# Mutating a minibinder against a DUF3168 domain-containing protein

The target was a DUF3168 domain-containing protein from Streptosporangiaceae.

Target sequence: MSALWPVQKAVYARLAGDAQLTALVSGVYDEVPESVPADRPYVAFAEITEKDISSHDRRTFEVLVVLNVWSAYRGFAEGAEVLTHLDRVLHRAPLAVEGWELISIARIADGVRRVNDPNLRQGQARYRVWVQEQR

Starting binder sequence: QEEIEFPFSYQSKTGEVRGRVRAVRVGEDEWIVYLENSLLGTTTPMQYEFTDDELRDAREELAELSQ

This is the structural model for those sequences.
Amino acid sequence: MSALWPVQKAVYARLAGDAQLTALVSGVYDEVPESVPADRPYVAFAEITEKDISSHDRRTFEVLVVLNVWSAYRGFAEGAEVLTHLDRVLHRAPLAVEGWELISIARIADGVRRVNDPNLRQGQARYRVWVQEQR
Amino acid sequence: QEEIEFPFSYQSKTGEVRGRVRAVRVGEDEWIVYLENSLLGTTTPMQYEFTDDELRDAREELAELSQ
Repeated sequence: MSALWPVQKAVYARLAGDAQLTALVSGVYDEVPESVPADRPYVAFAEITEKDISSHDRRTFEVLVVLNVWSAYRGFAEGAEVLTHLDRVLHRAPLAVEGWELISIARIADGVRRVNDPNLRQGQARYRVWVQEQR
Repeated sequence: QEEIEFPFSYQSKTGEVRGRVRAVRVGEDEWIVYLENSLLGTTTPMQYEFTDDELRDAREELAELSQ
């Protein structure tokens, strides 16, 4: 039994439910639509993977969630602001993961990634989620 | 090693954004740029890899936003 989908749904629900973030971005996407507004940044799930870290008596998963922030603003400030809001909403937050008991969600130290497209800026945030079977 | 540090503060549509940039040169045309003390971030600075031109552009951008 995988925790990937429950974790992704929980992260999405928190992001999509935050008024400040949703006022700033055009959307939070698993699959980015063919057309998005050029005048607003957006958030996309870039990668989600799980690692089994179970003990003998309880299944436990470490789930890595990678979020990209895409911005067509020529500078870096817009993307950085969105990343800060992601941190406010997710870092050490009480994430409701269906069928699992949340141990924690935390931002891993971020990596910086250059973008070859001169018209786009990309931020990236990585989150570690630990979940455990209920009981 | 070469290091540049400057504060910034500007108004965005979600309120005041305050912070500090610390840029550390790690190569001939390569900087590791840390955003520290953001009003909304509290634990680990966000990191970027910038060229000389990108760092200059970022500094100019923040100066313009701060007016």

Every structure and every effect on binding described here was predicted by computation, not measured.

## Leu39 to Ile and Phe50 to Met

In the model, binding rose sharply after these two mutations, and the variant became the best design so far. Leu39, on the binder's third strand, had made no steady contact, whereas Ile packed against Glu81, Thr84, His85 and Arg88 on a target helix. Met50, on the fourth strand, touched target Phe76 as Phe had. Isoleucine's branched side chain suits strands, and its new packing was the likelier source of the gain, although neither mutation was tested alone.

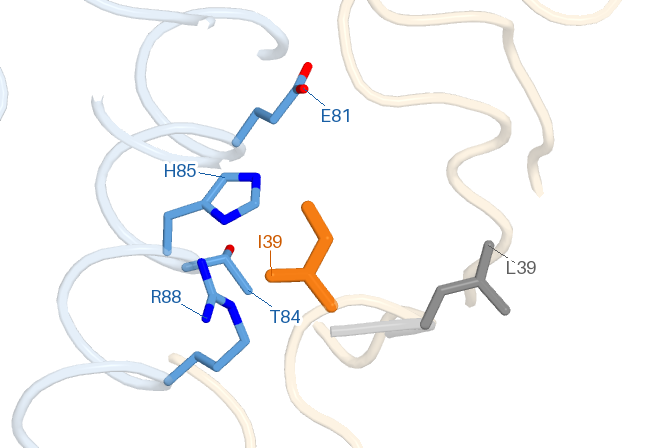
Leu39 to Ile beside target Glu81, Thr84, His85 and Arg88, with the old binder laid onto the new pose, the old side chain gray, the new one orange and target residues blue. In every panel, a dashed line is a polar contact in that particular model; some don't hold up in repeat predictions, and the text doesn't count them.

## Lys13 to Glu, Ile39 to Tyr, Thr44 to Ser and Gln47 to Glu

Adding these four mutations was expected to make binding much weaker, and they were discarded. Glu13 removed a positive loop charge from near target Arg40. On the fourth strand, Ser44 kept a backbone hydrogen bond to target Arg107, and Glu47 gained one to Arg113. Tyr39, however, lost the packing on target Glu81. The large ring may have fitted the helix poorly, but the contacts did not explain so large a drop.

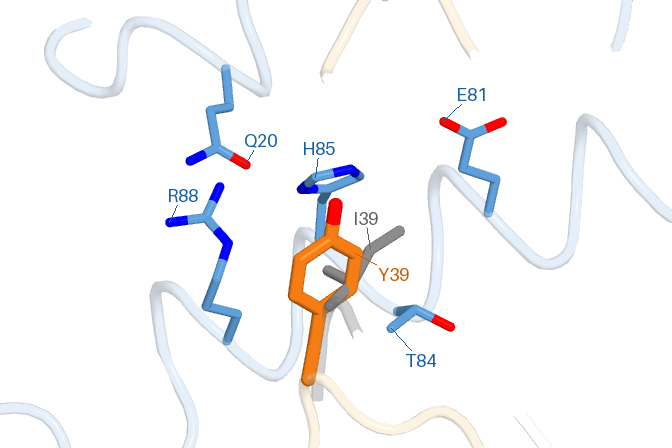
Ile39 to Tyr, with target Gln20, Glu81, Thr84, His85 and Arg88.

## Ala58 to Leu and Glu61 to Asp

Following these mutations in the binder's helix, the modelled complex was less stable, so neither was kept. Glu61 had packed on target Gly75, Phe76 and Ala77 and hydrogen-bonded to the backbone of the last two. Asp, one carbon shorter, kept only the bond to Phe76. Leu58 added packing on target Ala77, but binder Tyr48 lost contact with Phe76. Shorter reach at 61 or crowding at 58 could have been responsible.

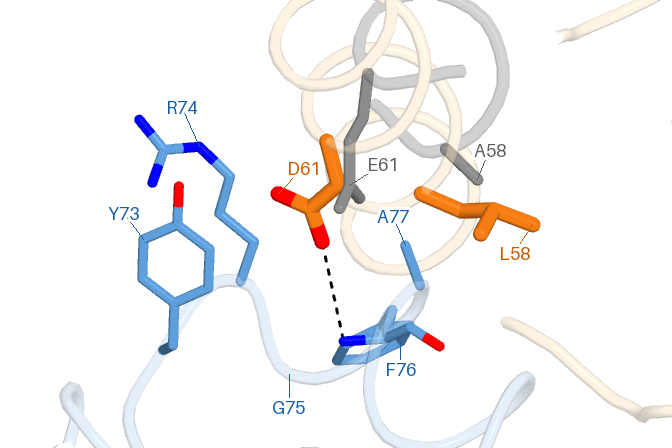
Glu61 to Asp and Ala58 to Leu, with target Tyr73, Gly75, Phe76 and Ala77.

## Thr44 to Lys, Met46 to Glu, Glu54 to Ile and Leu62 to Met

Predicted binding fell steeply with this set, which was dropped. The variant could not be placed reliably on the target, so its contacts were unknown. Met46, on the fourth strand, had packed against target Leu83, Asp87 and Arg107. A carboxylate beside a leucine and an aspartate was a plausible liability, as was Lys44 near target Arg107. The effects of the helix mutations at 54 and 62 could not be separated from these.

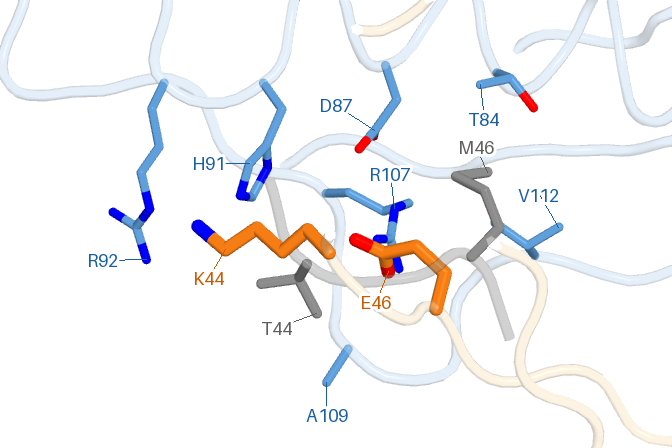
Met46 to Glu and Thr44 to Lys, laid onto the earlier design's pose, with target Thr84, Asp87, Arg107 and Val112.

## Thr43 to Asn

Adding Asn43 was predicted to tighten binding, and this variant became the best design so far. Thr43, on the fourth strand, had only grazed target Asp87 and His91. Asn hydrogen-bonded to Asp87 and packed on His91, probably because its amide carried a donor farther from the backbone. Binder Glu49 also gained a backbone hydrogen bond to target Arg114.

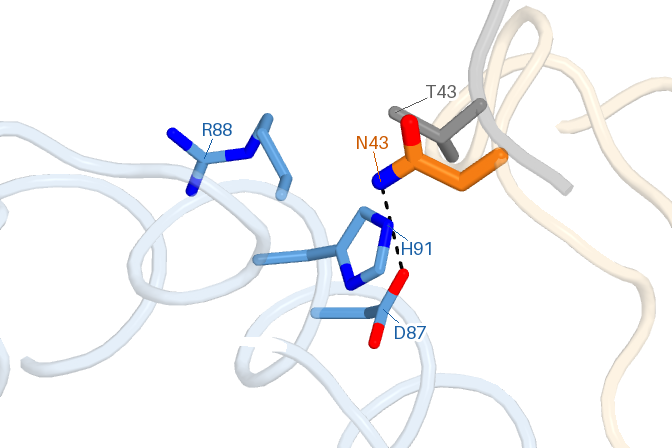
Thr43 to Asn, with target Asp87, Arg88 and His91.

## Asn37 to Met

With Met37, the computed complex was about equally stable, and the mutation was not adopted. On the third strand, Asn had packed on and hydrogen-bonded to target Thr84, while Met packed on Ala80 and Glu81 instead. Neighboring contacts were both gained and lost, so the polar and nonpolar arrangements appeared to be an even trade.

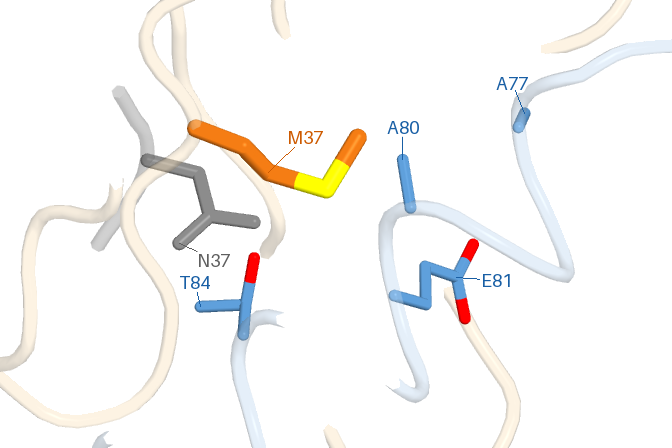
Asn37 to Met, with target Ala77, Ala80, Glu81 and Thr84.

## Pro45 to Phe

According to the model, binding declined after this mutation, so Pro45 stayed. Proline had only brushed target Arg107, and Phe made a backbone hydrogen bond to it. However, binder Thr44 lost its own bond to Arg107, and Asn43 lost its hold on target Asp87 and His91. The bulky replacement seemed to disturb its neighbors on the fourth strand.

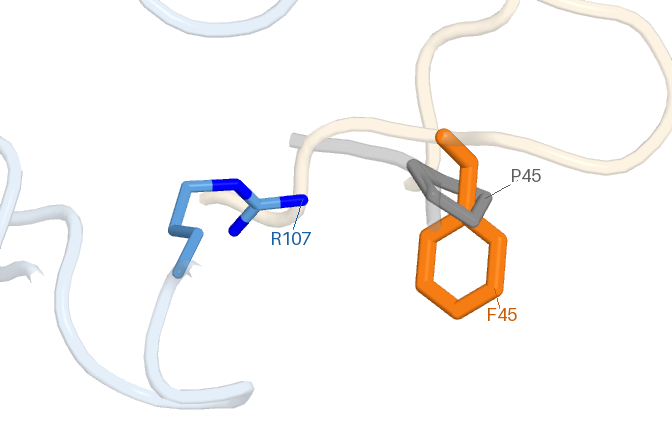
Pro45 to Phe, with target Arg107.

## Asn37 to Gly and Glu49 to Arg

This pair was expected to weaken binding greatly and was set aside. Glycine, lacking a side chain, gave up the contacts with target Thr84 and may have loosened the third strand. Arg49, on the fourth strand, packed on target Val112 but lost the backbone hydrogen bond to Arg114, whose positive charge could have repelled it. Binder Asn43 also lost its bond to target Asp87.

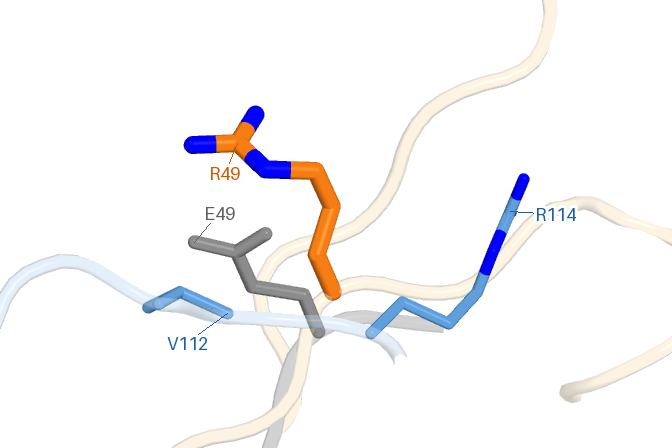
Glu49 to Arg, with target Val112 and Arg114.

## Leu35 to Trp and Tyr48 to Leu

Following these mutations, the predicted complex was far less stable, and both were dropped. Tyr48, on the fourth strand, had spanned target Phe76, Ala80, Leu83 and Val112, whereas Leu reached only Val112. Trp35, on the third strand, extended its contact from target Phe76 to Ala77 and Ala80. Losing the broad ring at 48 probably left a nonpolar patch poorly covered, though Trp35 may also have crowded it.

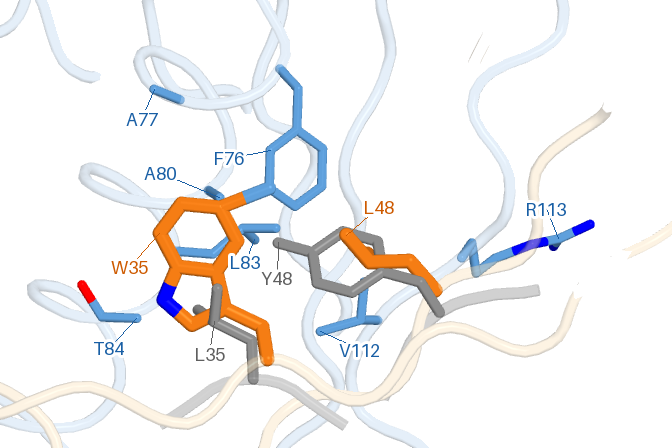
Tyr48 to Leu and Leu35 to Trp, with target Phe76, Ala77, Ala80, Leu83 and Val112.

## Leu40 to Tyr, Gln47 to Ile, Ala58 to Leu and Glu61 to Leu

Modelled binding dropped sharply with these mutations, and none was retained. No dependable binding arrangement emerged. Leu61 could not have made glutamate's side-chain hydrogen bonds to the backbone of target Phe76 and Ala77, and Leu58 again added bulk nearby. Tyr40 replaced a loop residue that had packed on target Thr84 and Asp87, while Gln47 had made only marginal contacts. No single cause could be assigned.

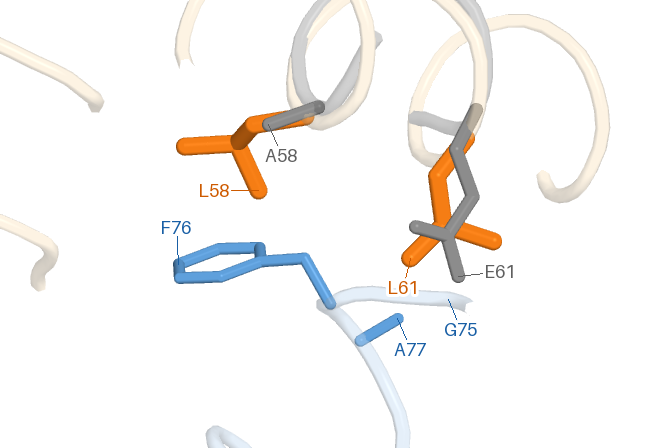
Glu61 to Leu and Ala58 to Leu, laid onto the earlier design's pose, with target Gly75, Phe76 and Ala77.

## Phe8 to Tyr, Asn37 to Met, Asn43 to Thr and Pro45 to Asn

Adding this set was predicted to make binding tighter, and the variant became the best design so far. The binder shifted on the target. Met37 packed on target Ala80, Glu81 and Thr84, and binder Thr14 gained a hydrogen bond to His85. Tyr8, on the first strand, made no steady contact, nor did Thr43 or Asn45. Met37 alone had been neutral, and Thr43 undid an earlier gain, so the benefit probably arose from the combination and its new pose.

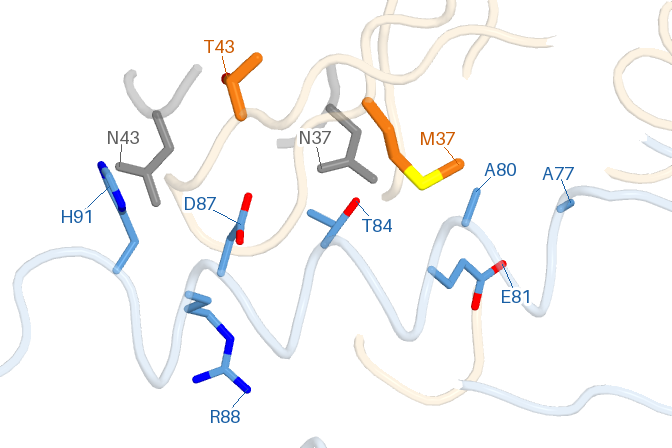
Asn37 to Met and Asn43 to Thr, with target Ala80, Glu81, Thr84, Asp87 and His91.

## Tyr48 to Phe

With Phe48, the modelled complex was about as stable as before, and Tyr was retained. Both rings packed on target Phe76, Arg113 and Val115, although binder Glu61 lost contact with target Tyr73 in the variant. The hydroxyl appeared dispensable, consistent with the ring being the useful part.

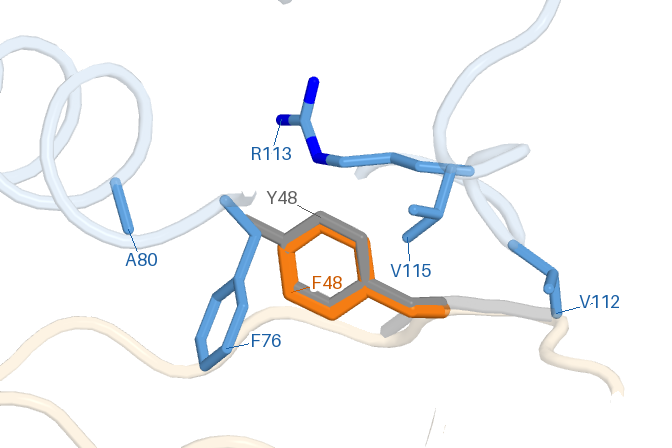
Tyr48 to Phe, with target Phe76, Arg113 and Val115.

## Glu49 to Gln

Predicted binding moved neither up nor down appreciably, so Glu49 stayed. Gln kept the backbone-to-backbone hydrogen bond with target Arg113, added one with Val115, and packed on Arg114 in place of hydrogen-bonding to it. Such pairing uses main-chain atoms, which may explain why the negative charge was not needed.

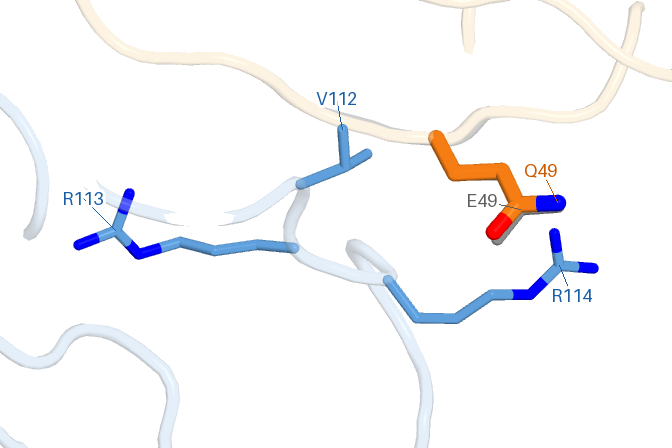
Glu49 to Gln, with target Val112, Arg113 and Arg114.

## Ser12 to Val, Thr42 to Ser, Glu54 to Arg and Leu65 to Ile

These mutations were expected to weaken binding and were not kept. Glu54, in the binder's helix, had formed a salt bridge with target Arg114, packed on Val115 and hydrogen-bonded to Asn116. Arg lost these and contacted target Pro118 instead. Ser42 lost packing on target Asp87, while positions 12 and 65 remained marginal. The charge reversal was the most evident suspect.

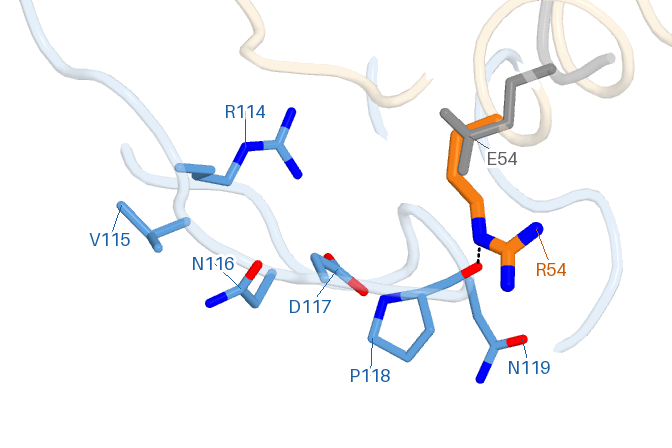
Glu54 to Arg, with target Arg114, Val115, Asn116 and Pro118.

## Glu49 to Lys and Leu62 to Tyr

Following this pair, the computed complex was less stable, and both were discarded. Lys49 kept the backbone pairing with target Arg113 but brought a positive charge close to Arg114. In the helix, Tyr62 packed on target Phe76 and Ala77, while binder Glu61 lost its Phe76 packing and its bond to Tyr73. Repulsion, crowding or both could have contributed.

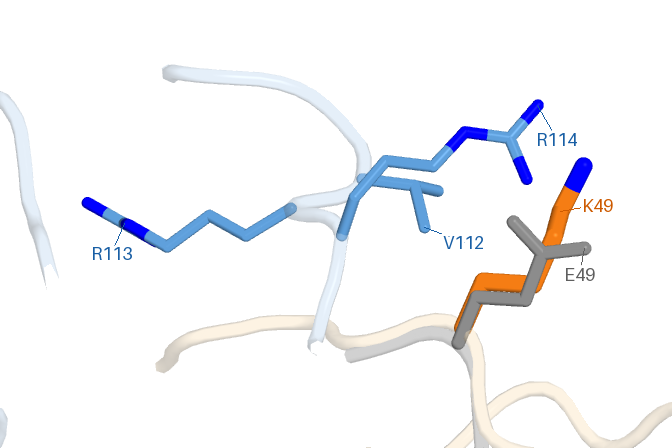
Glu49 to Lys, with target Val112, Arg113 and Arg114.

## Ile39 to Lys and Leu40 to Ala

In the model, binding decreased after these mutations, which were dropped. Lys39 formed a salt bridge with target Glu81 and a hydrogen bond to His85 but lost the packing on Thr84. Ala40 only skimmed target Gln20 and Arg88, where Leu had packed, and binder Thr14 lost its contacts with Gln20 and His85. The new polar bonds apparently did not repay the lost packing.

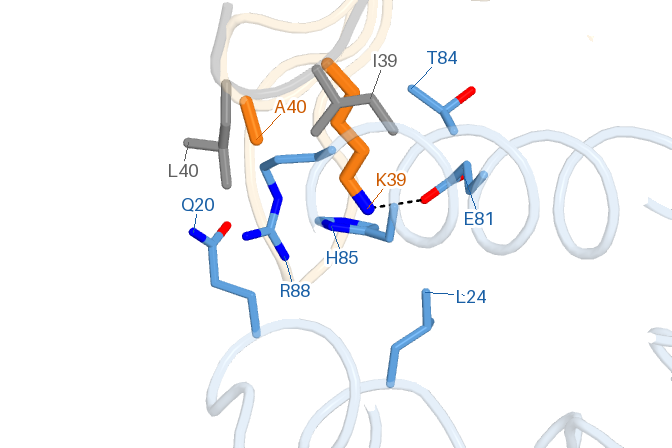
Ile39 to Lys and Leu40 to Ala, with target Gln20, Glu81, Thr84, His85 and Arg88.

## Lys13 to Tyr, Leu40 to Lys, Glu49 to Leu and Met50 to Ile

Adding these mutations was predicted to loosen binding, so none was carried forward. Tyr13 lost lysine's hydrogen bond to the backbone of target Ala23. Lys40 made no steady contact, perhaps because its charge was unwelcome beside target Arg88. Leu49 kept the backbone pairing with target Arg113, and Ile50 packed on Phe76 instead of Val115. Several small losses may have added up.

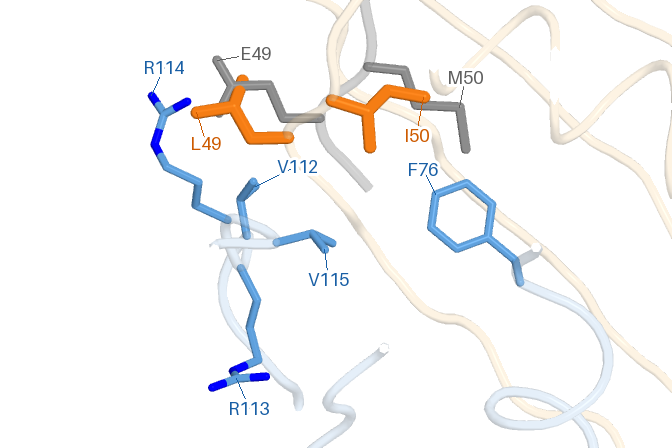
Glu49 to Leu and Met50 to Ile, with target Phe76, Arg113, Arg114 and Val115.

## Ser12 to Tyr, Met37 to Ser, Glu54 to His and Ala58 to Met

Following this set, the predicted complex was much less stable, and the variant was discarded. The binder shifted, with Tyr12 packing on target Tyr73, Ala77 and Glu78, and Met58 still touching Phe76. Small, polar Ser37 lost methionine's packing along the target helix, and His54 lost the salt bridge to target Arg114. These losses probably outweighed the new contacts.

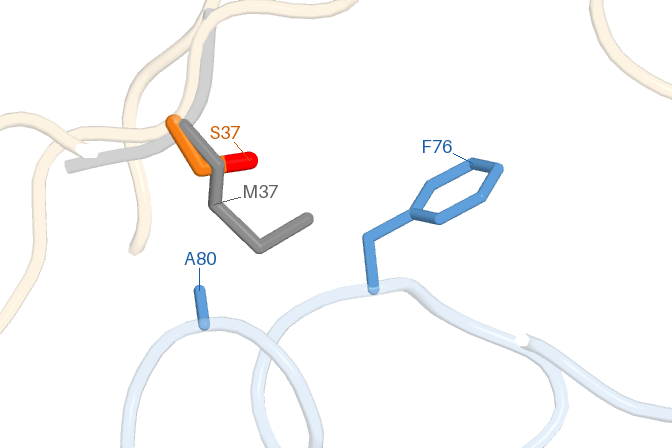
Met37 to Ser, with the old binder laid onto the new pose, beside target Phe76 and Ala80.

## The final design

The best design overall differed from the start by Phe8 to Tyr, Asn37 to Met, Leu39 to Ile, Pro45 to Asn and Phe50 to Met. Its predicted binding was far better, and its interface was modelled with confidence.

Final binder sequence: QEEIEFPYSYQSKTGEVRGRVRAVRVGEDEWIVYLEMSILGTTTNMQYEMTDDELRDAREELAELSQ

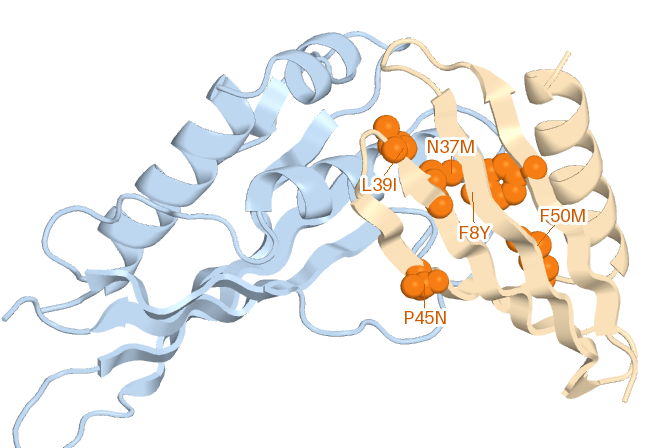
The whole final complex, with the target pale blue, the binder pale orange and the side chains that differ from the start as orange spheres.

## What this target wants from a binder

Along the target helix from Phe76 to Arg88, the predictions favored nonpolar packing from binder Leu35, Met37, Ile39, Leu40 and Met46, with hydrogen bonds from binder Tyr10, Thr14 and Thr44 to target Glu81, His85 and Asp87. Asn43 helped in the earlier pose but was absent from the final design. Around target Phe76, they favored an aromatic ring at binder position 48, a small residue at 58, Leu at 62, and Glu at 61 to reach the target backbone. At the target loop from Val112 to Asn116, they favored backbone pairing through binder positions 47 and 49, Glu or Gln at 49, and Glu54 opposite target Arg114.

The predictions disfavored positive charge at binder positions 49 and 54, very small side chains at 37, charge at 39, 40 or 46, and added bulk at 45 or 58. Except for Phe45, these warnings came from variants with several mutations, so they remain inferences about the individual positions.